# A nanobody against a Flavobacterium GNAT family protein

The target, a GNAT family protein from Flavobacterium: YQGKGITSKLVSETLDFCFNTLKMNKVFICTSKINKASQQIALKHHFKQEGILRDEFKGGDGTLEDVVYFGLLKSEYYTHER

The starting nanobody, numbered sequentially along its chain: QVQLVESGGGLVQAGGSLRLSCAASGSTSGILLIGWYRQAPGKQRELVAVIINGVKPVYADSVEGRSTISSDNAKNTVYLQLSSLKPEDTAVYYCNAQPFIGGRINLDYGYWGQGTQVTVSS

All structures here are modelled, and every statement about binding is a prediction drawn from them rather than a measurement.

## CDR3 and neighbouring CDR1

In round 1, L32->V, R104->S and L107->F together make predicted binding weaker. Binder F107 keeps leucine's contacts and adds target V11, but S104 only grazes target F28 and Y69, where arginine lay snugly. V32 gives up a faint contact. The shortened 104 side chain may be the cost, though it is not tested alone. The starting design remains the baseline.

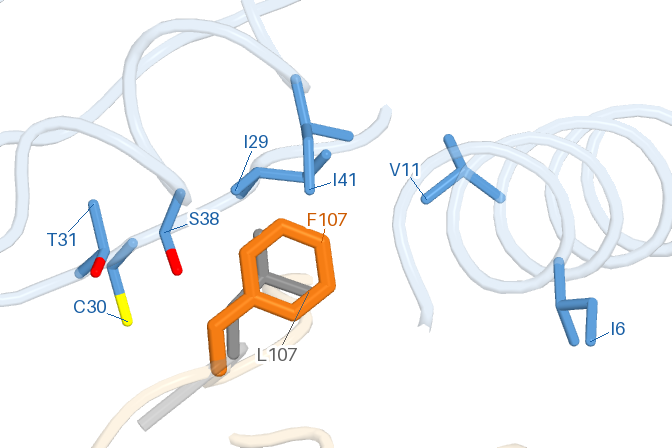
L107->F near target V11, I29, S38 and I41, with the old side chain gray, the new one orange and target residues blue. The close-ups each come from a single predicted structure, whose polar contacts are dashed; the text goes by what most predictions agree on, which may be fewer bonds.

Versus the baseline, round 2's F100->M is predicted to bind better. Both side chains at this CDR3 position rest against target C18 and M24, so the contacts do not explain the gain. Flexible methionine may simply fit more easily than a rigid ring. M100 joins the baseline.

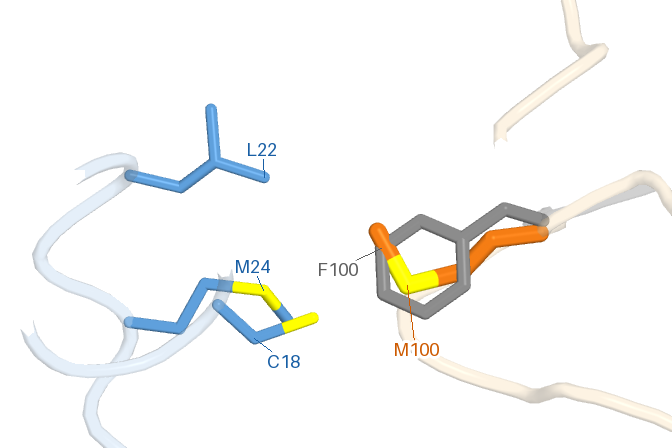
F100->M beside target C18, L22 and M24.

## CDR2 and the loops around it

Round 3 combines L33->S, V50->K and I52->N, and predicted affinity is severely compromised. The model cannot place this variant reliably. In the baseline, binder V50 meets target L10, I52 meets target E13 and F17, and L33 brushes target T14. Making all three polar probably spoils a largely hydrophobic contact surface.

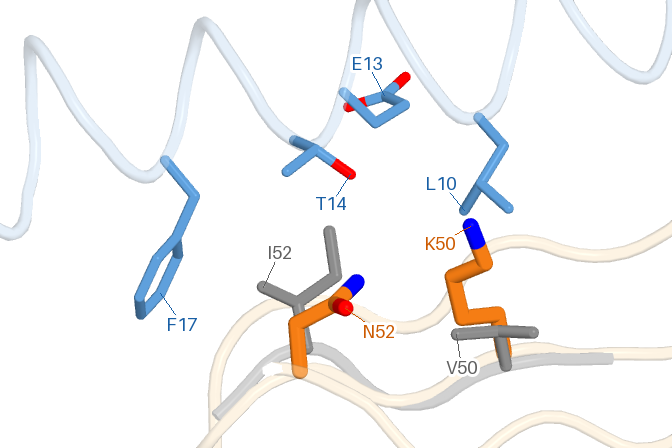
I52->N and V50->K, laid onto the earlier design's pose, near target L10, E13, T14 and F17.

With L32->W, I105->L and D108->Y in round 4, the predicted verdict is a large impairment. Binder W32 makes broader contact with the target helix around F17, yet CDR3 suffers. L105 loses the backbone hydrogen bond to target C30. Y108 bonds to target E65 but drops aspartate's bonds to target T31, S32 and N35. These losses plausibly outweigh the added packing.

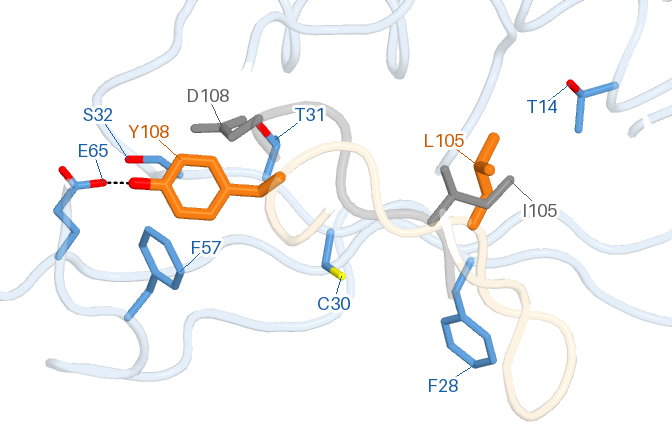
D108->Y and I105->L among target F28, C30, T31, S32, F57 and E65.

For this binder, round 5's K56->R and G110->Q are predicted to help binding. In CDR2, R56 retains lysine's salt bridges to target E13 and D16 and its contact with target F17, then adds a hydrogen bond to target T21. Arginine's broad charged tip suits several partners at once. Q110 lightly touches the target's first residues, so credit cannot be divided. Both replacements are carried forward.

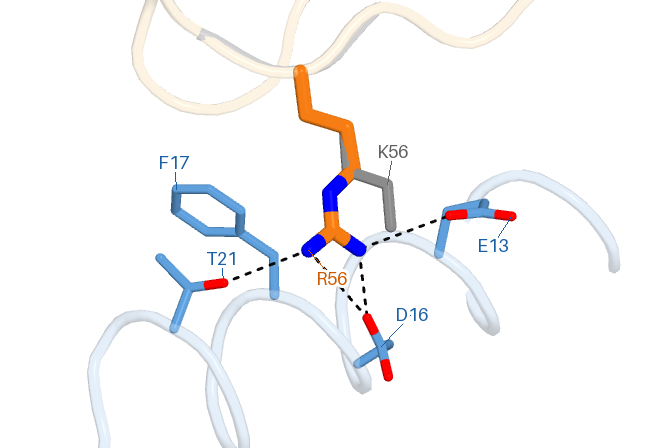
K56->R with target E13, D16, F17 and T21.

In round 6, L33->F, I52->G and Y109->F make predicted binding much weaker. Glycine leaves target E13 and F17 without the side chain of binder 52, and nearby R56 loses its hold on target E13, F17 and T21. F33 no longer reaches target T14, and F109 leaves target F57. The pattern suggests that I52 also supports its neighbours.

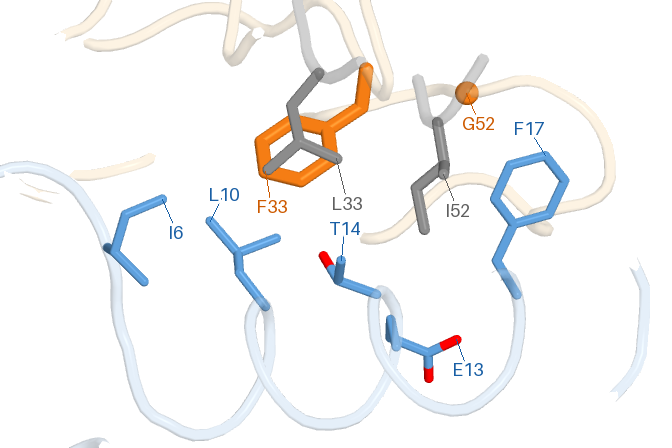
L33->F and I52->G near target L10, E13, T14 and F17.

Round 7's L33->Y is predicted to bind about as well as the baseline. The CDR1 tyrosine keeps target L10 but loses T14, while binder V50 slips off target L10 and binder E64 gains a salt bridge to target K9. These shifts may cancel out. The baseline keeps L33.

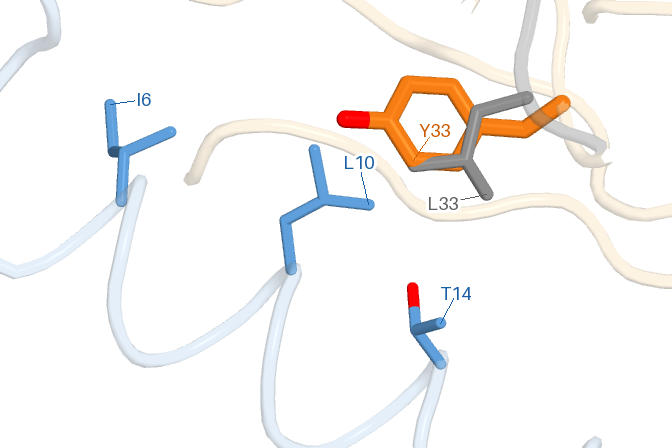
L33->Y beside target I6, L10 and T14.

## Side chains and backbone in CDR3 and CDR2

Predicted affinity for L107->D, in round 8, is compromised. Binder D107 keeps the backbone bond to target C30 and adds a hydrogen bond to target S38, but abandons leucine's contacts with target I6 and I29. A new polar bond is probably poor payment for putting a charge in this greasy site.

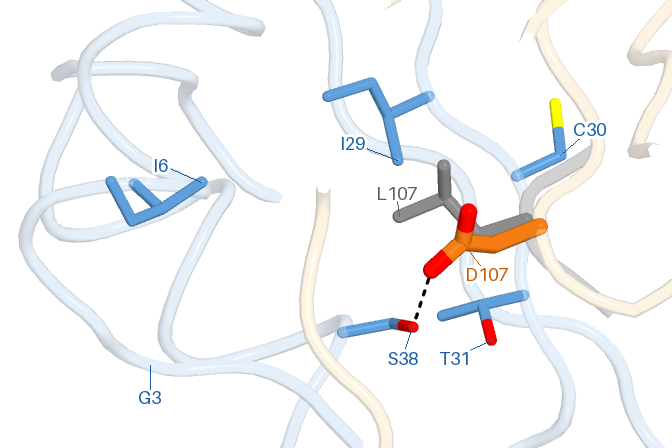
L107->D near target I6, I29, C30 and S38.

If Y59->F is introduced, as in round 9, the expected verdict is essentially no change. This CDR2 residue bonds to target K9 through its backbone, which likely explains why the hydroxyl is dispensable. Y59 stays.

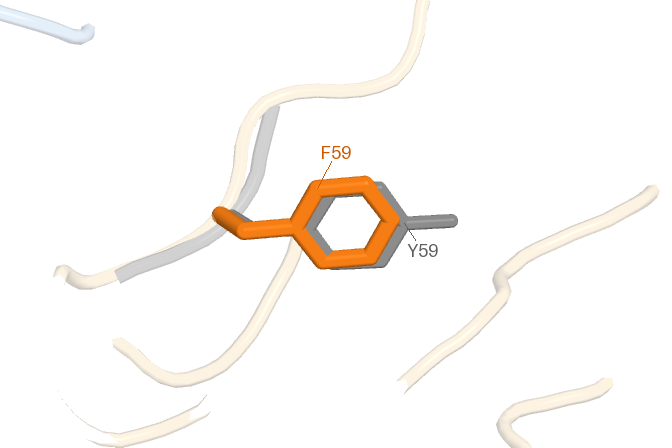
Y59->F, with no target residue close enough to be drawn.

Round 10's I52->V, N53->P and M100->P are predicted to hinder binding greatly, and no trustworthy complex emerges. In the baseline, binder I52 and N53 cover target F17, and M100 meets target C18. Valine shortens the reach, while prolines restrict the backbone and could distort both loops. The separate effects are unknown.

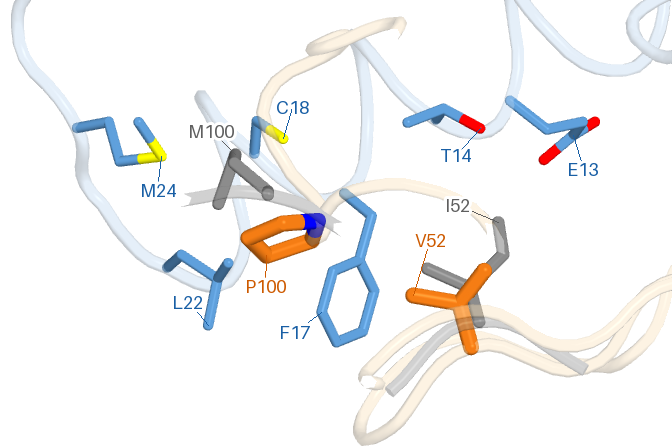
I52->V and M100->P, laid onto the earlier design's pose, near target E13, F17, C18 and M24.

In round 11, Y109->L makes predicted binding little different. Binder Y109 leans on target F57, whereas leucine finds no lasting partner. That ring contact appears to contribute little here, and the baseline is unchanged.

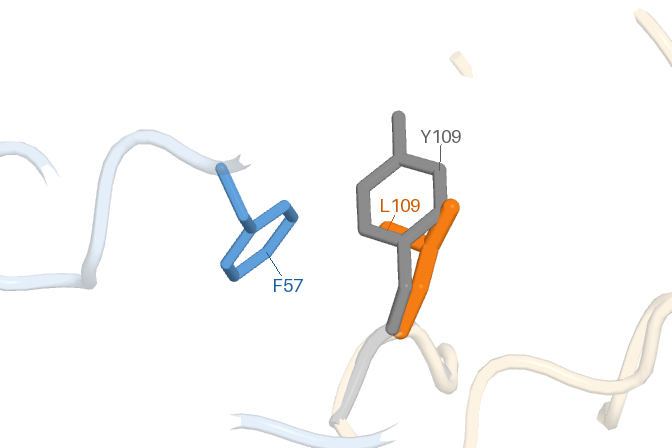
Y109->L beside target F57.

Versus the baseline, round 12's V50->E with Q98->K is predicted to bind worse. Binder E50 still touches target L10, but now sets a charge against a hydrophobic side chain. In CDR3, K98 only skims target I6, which glutamine contacted firmly. Binder R56 also loses its bond to target T21. Either new charge could be responsible.

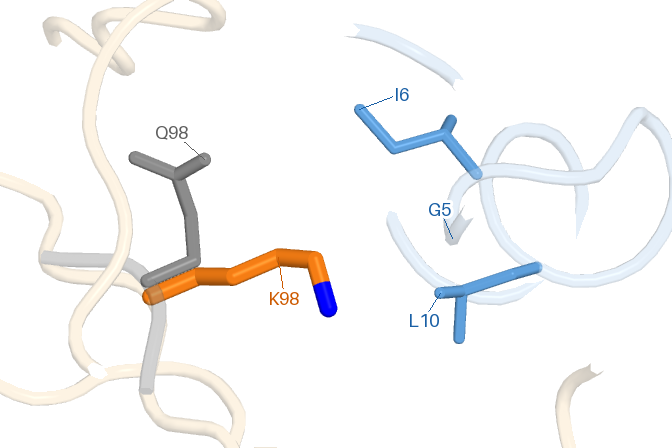
Q98->K near target G5, I6 and L10.

## CDR3 along the target strand, with CDR1 and CDR2

Round 13 brings L33->I, Y59->R and D108->G, and predicted affinity is heavily compromised. Binder I33 still meets target L10 and T14, and R59 keeps the backbone bond to target K9. G108, however, loses aspartate's hydrogen bonds to target T31, S32 and N35, making it the likeliest cause.

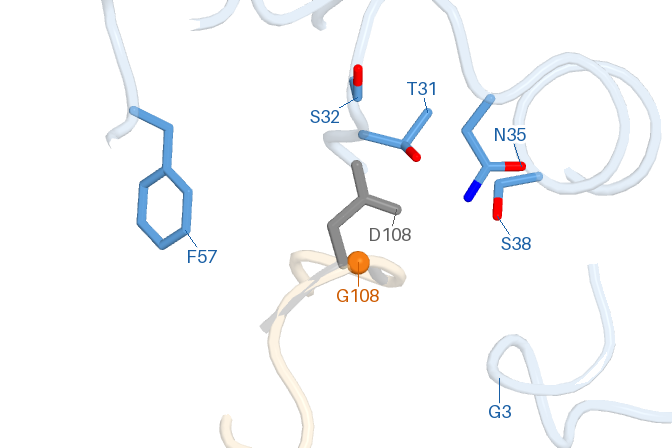
D108->G near target T31, S32, N35 and S38.

With D108->T alone in round 14, the predicted verdict is a large impairment. Threonine touches target T31, S32 and F57 but makes none of aspartate's hydrogen bonds. Although binder D108 sits near the like charge of target E65, its bonding seems worth more than relief from that repulsion. This fits the tyrosine and glycine variants too.

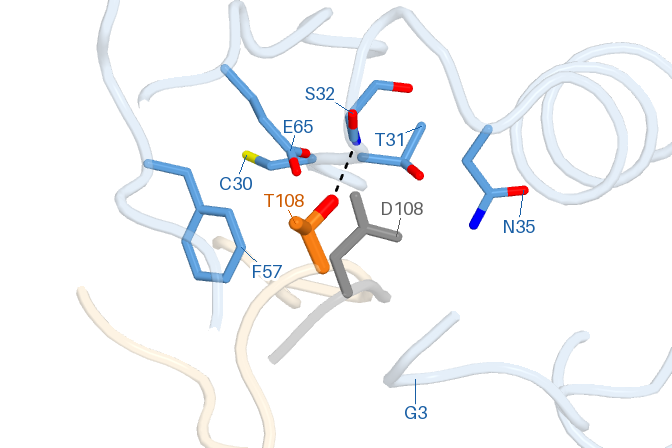
D108->T among target T31, S32, N35, F57 and E65.

For this binder, round 15's L33->I, I105->T and L107->V are predicted to hinder binding sharply. Binder T105 loses the backbone bonds to target F28 and C30. V107 keeps its own bond to target C30 but no longer rests against target I6, I29 or S38, and I33 loses target T14. Larger hydrophobic side chains may help hold CDR3 against the strand.

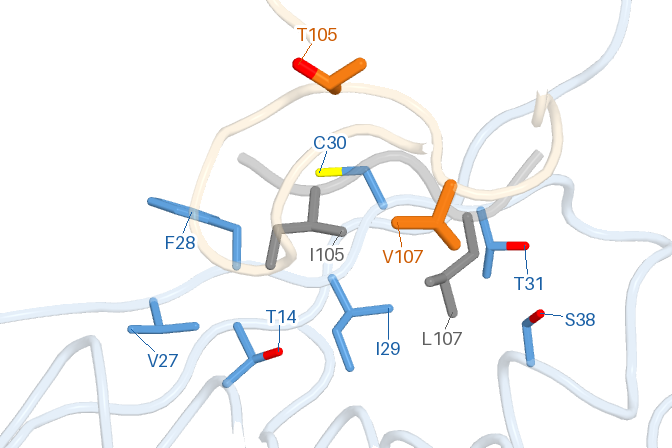
L107->V and I105->T along target F28, I29, C30 and S38.

In round 16, L33->Y, V55->L and N106->L make predicted binding stronger. Binder L106 keeps target C30 and reaches target F57, a nonpolar pairing that suits leucine. L55 stays against target F17, and Y33 keeps target L10 while losing T14. In the binder's framework, L47 gains target L10 and E64 pairs with target K9, although D108 loses its bond to target T31. Since L33->Y alone was neutral, the leucines are the likelier contributors, but neither is isolated. All three replacements enter the baseline.

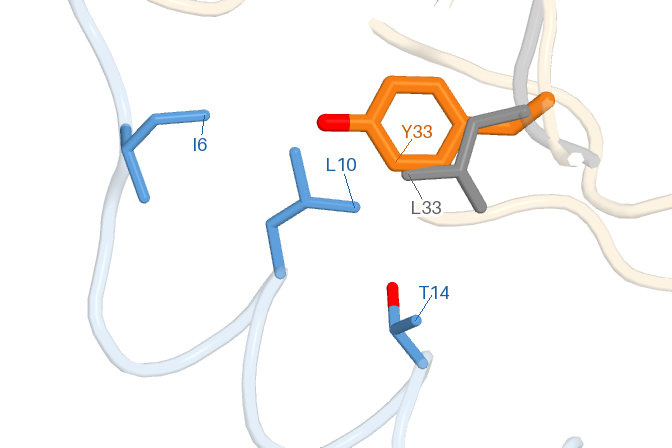
L33->Y with target I6, L10 and T14.

## What the target asks of a binder

The best design carries L33->Y, V55->L, K56->R, F100->M, N106->L and G110->Q. Its interface is modelled with confidence, and it is predicted to bind far better than the starting nanobody.

Its sequence: QVQLVESGGGLVQAGGSLRLSCAASGSTSGILYIGWYRQAPGKQRELVAVIINGLRPVYADSVEGRSTISSDNAKNTVYLQLSSLKPEDTAVYYCNAQPMIGGRILLDYQYWGQGTQVTVSS

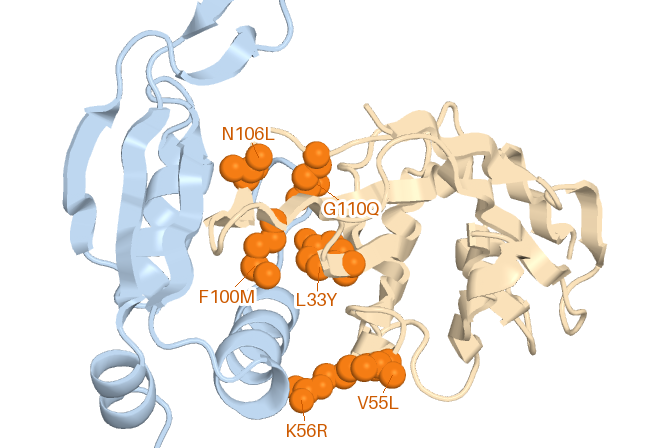
The final complex, with the target pale blue, the binder pale orange and side chains that differ from the start as orange spheres.

Along the target strand, the predictions favor a CDR3 that pairs its backbone with target F28 and C30 through binder G103, I105 and L107. They favor isoleucine at binder 105 and leucine at 107, beside target I29, and aspartate at 108 to bond with target S32 and N35. The best design also keeps R104 against target F28 and Y69 and sets L106 against target F57.

On the helix, they favor hydrophobic cover for target L10 and F17 from binder V50, I52 and L55, with methionine at 100 beside target C18. A positive side chain at binder 56, arginine in the best design, complements target E13 and D16. Binder positions 33, 59 and 109 each tolerate the single replacement tested there.

The predictions argue most directly against replacing binder D108 or putting an acid at 107. From combined replacements, they also caution against charges at binder 50 and 98, smaller or polar side chains at 52 and 105, and prolines in the contacting loops.